A lone aromatic residue, a phenylalanine in a loop, sits among the largely polar and charged side chains of this binding site. It belongs to our target, a bacterial VapC family toxin from a type II toxin-antitoxin system.

Target sequence: MRLLLDTHVALWAIADSKRLSKAARSMMTEADEVYVSAASVWEVAIKRTLGKIDLDAQTFASAVRDSGFMSLAISDKHAAGVQALPLHHADPFDRLLAAQAIAEPLRLLTADPQLEPYSELVVRV

Starting design, a 93-residue minibinder: MDKKLEKRLKKLKKKLIKKYGEWHKSVVEFVFNDPEVREAIREYFKTLNKEKLIKDVEKIVKRKGVKGVSWERHSMFFERILGSIRKEVKKLQ

Predicted structure:
Amino acid sequence: MRLLLDTHVALWAIADSKRLSKAARSMMTEADEVYVSAASVWEVAIKRTLGKIDLDAQTFASAVRDSGFMSLAISDKHAAGVQALPLHHADPFDRLLAAQAIAEPLRLLTADPQLEPYSELVVRV
Amino acid sequence: MDKKLEKRLKKLKKKLIKKYGEWHKSVVEFVFNDPEVREAIREYFKTLNKEKLIKDVEKIVKRKGVKGVSWERHSMFFERILGSIRKEVKKLQ
Repeated sequence: MRLLLDTHVALWAIADSKRLSKAARSMMTEADEVYVSAASVWEVAIKRTLGKIDLDAQTFASAVRDSGFMSLAISDKHAAGVQALPLHHADPFDRLLAAQAIAEPLRLLTADPQLEPYSELVVRV
Repeated sequence: MDKKLEKRLKKLKKKLIKKYGEWHKSVVEFVFNDPEVREAIREYFKTLNKEKLIKDVEKIVKRKGVKGVSWERHSMFFERILGSIRKEVKKLQ
């Protein structure tokens, strides 16, 4: 099983948050590969600049690596794939994560029900 | 330890070192080489008690102290390595 974490799930995983469901934690500890996108690092950096999160983006990336998660770069195919997604919501980071999950393919773990309509690859945890 | 289990763990160790590289090598080496962790794995082979395996390894890591490694920082990575070990154990059941 090969997973892609959305940004919130990744943040919960590295912080050992109670917000991370037992099902999500089990999937991450049993999966062969767990990816965190450069898009999530970018989102953390933006939220840090806006004062919405206290976490440094480089510290986030380091914690992802220390968890044994792999980095997923953003390709032209990932970025272009966003145009094929239906307009369910406007979050550009979530839309890019969904496009990446479809292209690879990867199972996208999220707690946000708004992501579920994008693909059968989206797993709500 | 069962000869079949030992062979599978040796192959798994090599696979994980190749996959994760130098900055994670110390965690992988600790899990596969520490005598107390190996005993916890043998107990898991007999009982299949996931929670006890994780708790035993957490106690060992916290007590022994591995340079550059802490349970607080690496708990998810430890749990992922132990999950891979549990998969190998279950293949022999």

All structures and binding changes here come from computer modelling, with nothing measured at the bench. Each mutant is made from, and compared with, the baseline, meaning the best design so far. Residues belong to the binder unless marked as the target's.

What does H74→S/M76→L/E79→D do? All three sit in the binder's fifth helix. H74 rests against target D66, M76 nestles among target R25, M28, S67 and F69, and E79 forms a salt bridge with target R25 while touching target T29.

Prediction: Predicted affinity falls sharply, and no reliable binding pose emerges. Branched leucine may fit poorly where methionine bends, and aspartate may be too short for the salt bridge, but their effects cannot be separated.

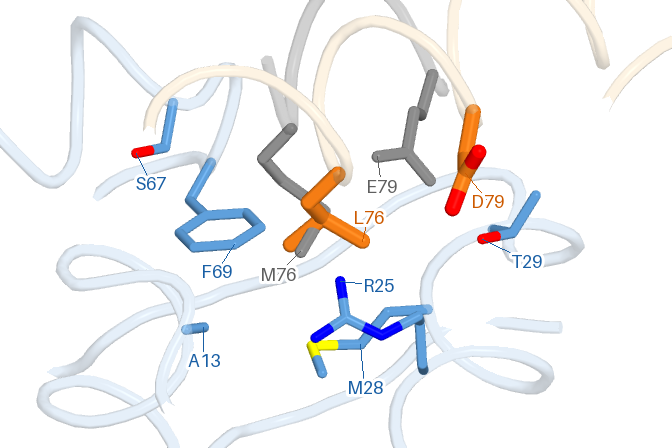
M76→L and E79→D, with old side chains in gray, new ones in orange, and target residues including R25, M28, T29 and F69 in blue. Each close-up shows one of several predicted models, with close polar atoms joined by dashes; the text follows the consensus of the predictions, so the two can differ.

How about K19→R/H24→Q/E79→P? K19, in the first helix, hydrogen bonds to the backbone of target D32, and loop residue H24 to that of target R65. E79 pairs with target R25.

Prediction: This is a much poorer predicted binder, with no dependable placement. Proline is a plausible culprit, since it removes the charge and tends to disrupt helices.

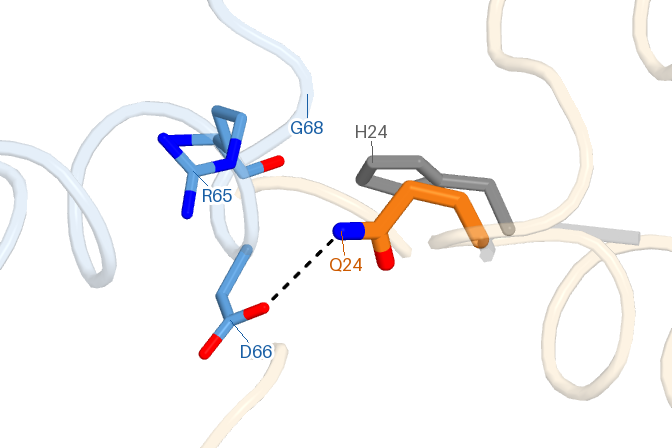
H24→Q beside target R65, D66 and G68.

What happens with K19→V/R73→Y/E79→K? K19 reaches the backbone of target D32, while R73 and E79 form salt bridges from the fifth helix to target D66 and R25, respectively.

Prediction: Predicted binding is far weaker, and the pose is uncertain. None of the replacements can reproduce the original polar interaction, and K79 may repel target R25.

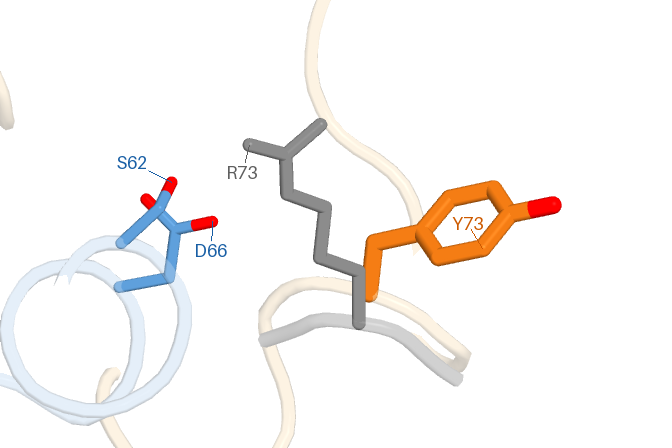
R73→Y near target S62 and D66, with the mutant overlaid on the baseline's pose.

What does W23→R do alone? The tryptophan sits in a loop and lies against target R65.

Prediction: The substitution is predicted to be beneficial and joins the baseline. R23 still lies against target R65, but adds a salt bridge to target D66 and hydrogen bonds to the side chain and backbone of target S62. These probably outweigh the cost of bringing two positive charges together. Elsewhere, R73 lets go of target D66, while H24, K50 and S75 gain hydrogen bonds to the target.

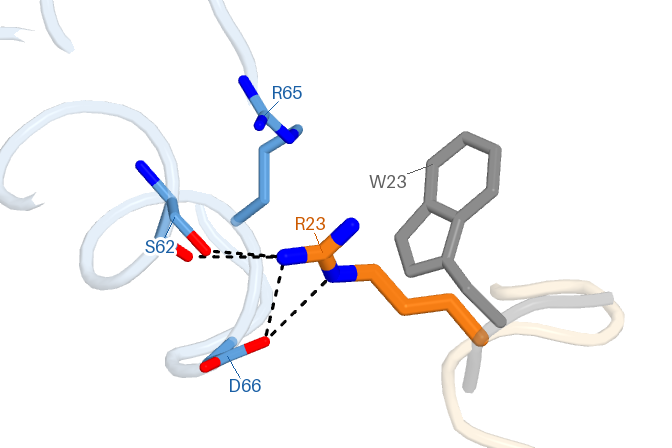
W23→R with target S62, R65 and D66.

How does H24→N/K50→S/M76→Q fare? H24 now bonds to the target backbone at R65 and D66. K50, in the fourth helix, hydrogen bonds to target S26 and pairs with target E30, and M76 occupies the patch around target M28 and F69.

Prediction: Predicted affinity drops steeply, leaving no trustworthy pose. A polar glutamine may suit that greasy patch badly, and serine lacks lysine's reach and charge.

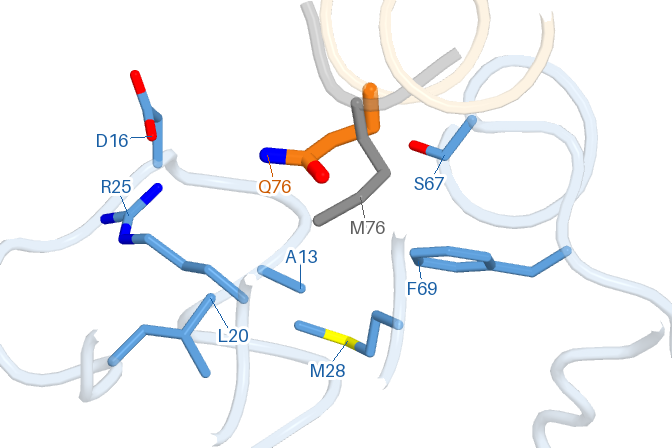
M76→Q amid target residues including R25, M28, S67 and F69.

What about R73→L/H74→Y/E79→Y? R73 has no stable partner in this baseline, H74 leans on target D66, and E79 meets target R25 and T29.

Prediction: The combination is predicted to be strongly deleterious, and the binder cannot be placed with confidence. Losing the E79 salt bridge could explain this, as could crowding by the tyrosines.

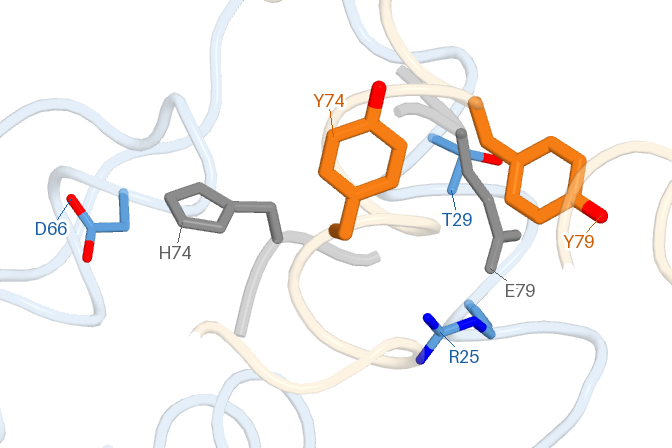
E79→Y and H74→Y, superimposed on the baseline's pose, near target R25, T29 and D66.

What comes of R73→S/E79→H/R80→L? R73 makes no lasting contact, and E79 pairs with target R25. Its neighbor R80 hydrogen bonds to the target backbone at M28, A31 and D32, and lies against target T29 and F69.

Prediction: The mutant is a far poorer predicted binder, without a reliable pose. Leucine's side chain cannot donate hydrogen bonds and histidine has no negative charge, so adjacent polar anchors are probably lost together.

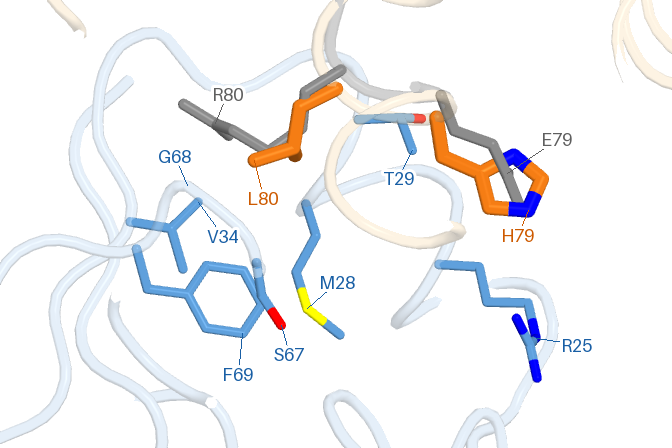
R80→L and E79→H with target residues including R25, M28, T29 and F69.

What is the effect of H24→N/R42→E/F77→L? H24 bonds to the target backbone at R65 and D66, and R42, in the third helix, has no regular target contact. F77, in the fifth, covers target S67 and G68.

Prediction: Predicted affinity rises sharply, making this the baseline. N24 keeps the bond to target R65, L77 touches target S67, and E42 finds no partner. K50 and S75 lose their hydrogen bonds to the target, and M76 parts from target R25. Smaller side chains might let the binder seat more comfortably, but the contacts do not explain the gain, and no single substitution can take the credit.

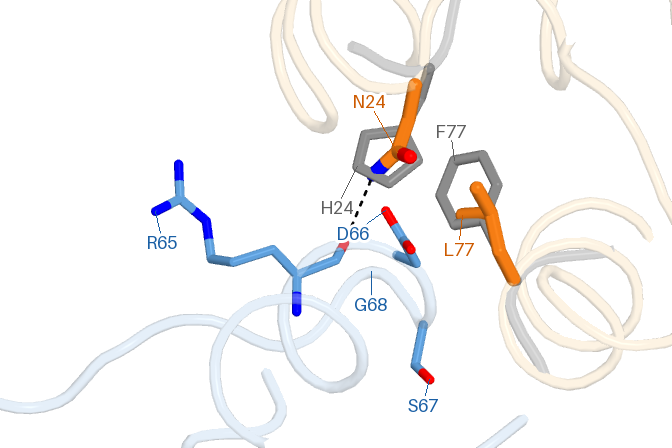
H24→N and F77→L alongside target R65, D66, S67 and G68.

How does V61→A/S75→R/G83→A compare? V61, in the fourth helix, and S75, in the fifth, make no consistent contact, while G83 only grazes target T29 and E30.

Prediction: Predicted binding is stronger, and all three substitutions are carried forward. R75 forms a salt bridge with target D16, A83 rests on target T29, and A61 has no partner. L77 gains a backbone-to-backbone hydrogen bond with target S67, though K87 loses its salt bridge to target D32. Both the new charge pair and alanine's preference for helices may contribute.

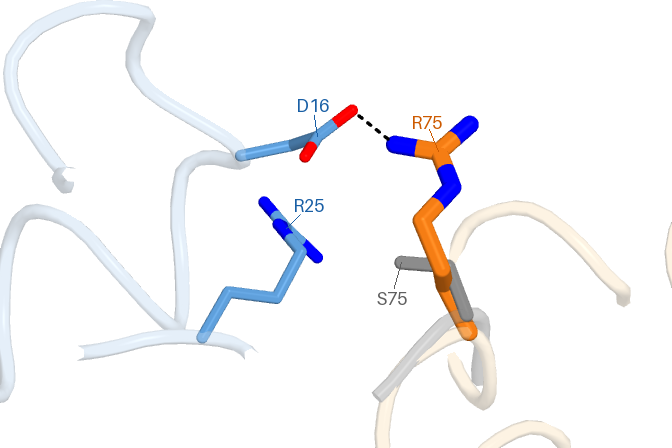
S75→R with target D16 and R25.

What does R75→M/M76→R/R80→H bring? R75 pairs with target D16, M76 sits against target M28, S67 and F69, and R80 holds the target backbone at M28, A31 and D32.

Prediction: Predicted binding is much weaker, with no convincing pose. The mutant removes a charge pair, puts a charge at a hydrophobic patch and shortens a hydrogen bond donor, any of which could be responsible.

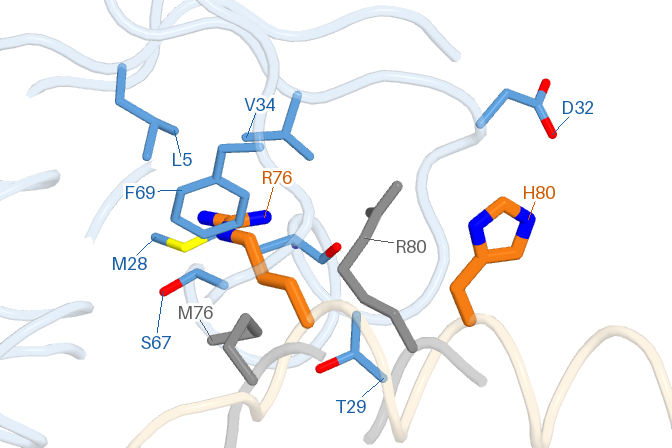
M76→R and R80→H, laid onto the baseline's pose, with target residues including M28, D32 and F69.

And E79→R/R80→I/A83→T? All three original residues touch target T29. E79 also pairs with target R25, and R80 bonds to the target backbone.

Prediction: Predicted affinity falls. R79 finds a salt bridge with target D16 but sits close to the like-charged target R25. I80 and T83 still touch target T29, yet the hydrogen bonds from position 80 disappear, as does the one between L77 and target S67. The new pairing apparently cannot repay these losses.

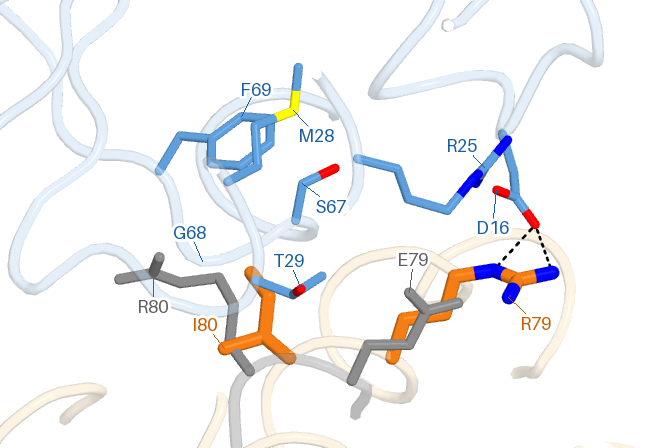
R80→I and E79→R near target residues including D16, R25, M28 and T29.

What does N49→D change? This loop asparagine has no persistent contact with the target.

Prediction: The substitution is predicted to be neutral, and the baseline stands. D49 also lacks a target partner, which probably explains why its charge matters little. R73 settles against target D66 without evident benefit.

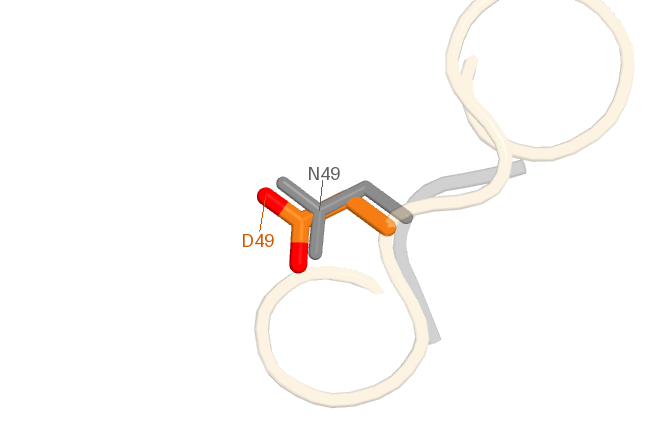
N49→D, with no target residue near enough to show.

How does N24→Y play out? The asparagine hydrogen bonds from its loop to the backbone of target R65.

Prediction: This mutant is a poorer predicted binder. Y24 lies against target R65 and D66, bonding to both backbones and to the aspartate's side chain. However, neighboring R23 loses its hydrogen bonds to target S62 and its packing against target R65. The large ring seems to win its contacts at its neighbor's expense.

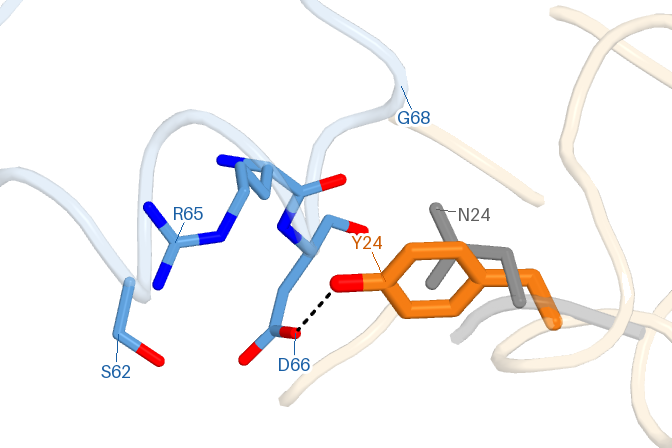
N24→Y among target S62, R65, D66 and G68.

What follows from Y20→L/E79→G/R86→K? Y20, in the first helix, lies over target G68. E79 meets target R25 and T29, while R86, farther along the fifth helix, has no stable partner.

Prediction: There is a large fall in predicted affinity. L20 still touches target G68 and K86 remains unengaged, but G79 has no salt bridge and merely brushes target T29. Glycine may also loosen the helix, though losing the aromatic ring at position 20 could matter too.

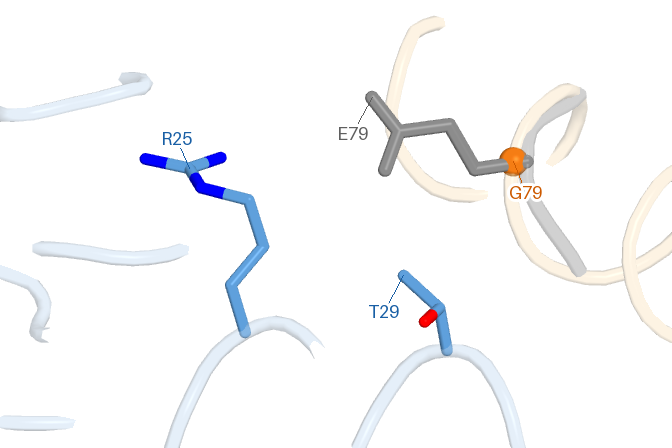
E79→G opposite target R25 and T29.

What does Y20→T do by itself? Here only the tyrosine resting on target G68 is replaced.

Prediction: The substitution is predicted to be highly deleterious. T20 loses steady contact with the target, and hydrogen bonds to the target backbone vanish elsewhere: R23 to target S62, L77 to target S67, and R80 to target D32. Glycine leaves the target backbone exposed, and a side chain long enough to rest there may brace the whole interface.

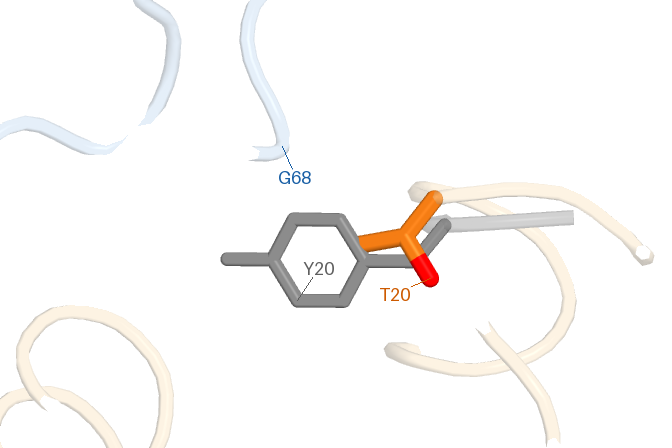
Y20→T beside target G68.

What about R86→Q? This fifth-helix arginine makes no sustained contact with the target.

Prediction: Predicted binding is essentially unchanged, so the baseline is kept. Q86 is likewise unengaged, suggesting that the interface does not depend on a charge here.

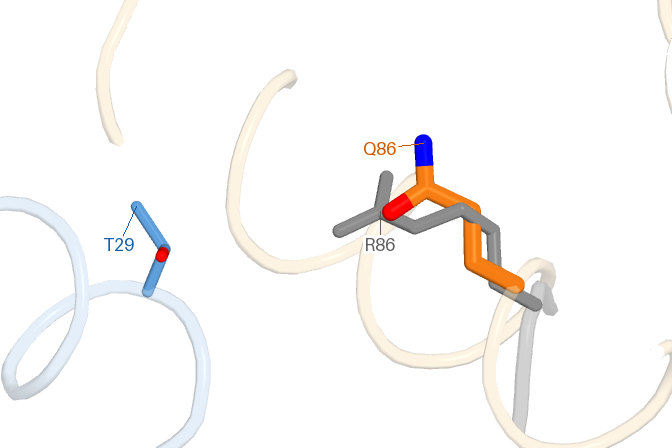
R86→Q with target T29.

The best design overall carries W23→R/H24→N/R42→E/V61→A/S75→R/F77→L/G83→A. It is a far better predicted binder than the start, and its interface is modelled with confidence.

Final sequence: MDKKLEKRLKKLKKKLIKKYGERNKSVVEFVFNDPEVREAIEEYFKTLNKEKLIKDVEKIAKRKGVKGVSWERHRMLFERILASIRKEVKKLQ

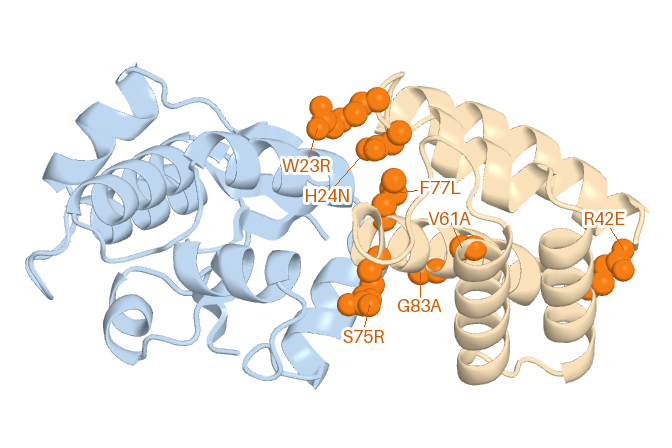
The final complex, with the target in pale blue, the binder in pale orange, and side chains that differ from the start as orange spheres.

For this target, the predictions favor a binder helix with a hydrophobic center and matched charges around it. M76 lies against target M28 and F69, L77 against target S67, and small A83 against target T29. R75 and E79 complement target D16 and R25, while R80 donates hydrogen bonds to the target backbone. Every mutant that changes M76, E79 or R80 is a poorer predicted binder, although none of these helix positions is varied alone.

Beside that helix, the predictions favor a large side chain such as tyrosine at position 20 over target G68, arginine at 23 for target S62 and D66, and a compact hydrogen bonding residue at 24. In the final model, K19 also holds the backbone of target D32, and R73 and H74 meet target D66. The predictions argue against a short side chain at 20, a tyrosine crowding 24 and, more tentatively, a polar residue at 76 or the loss of glutamate at 79 or arginine at 80.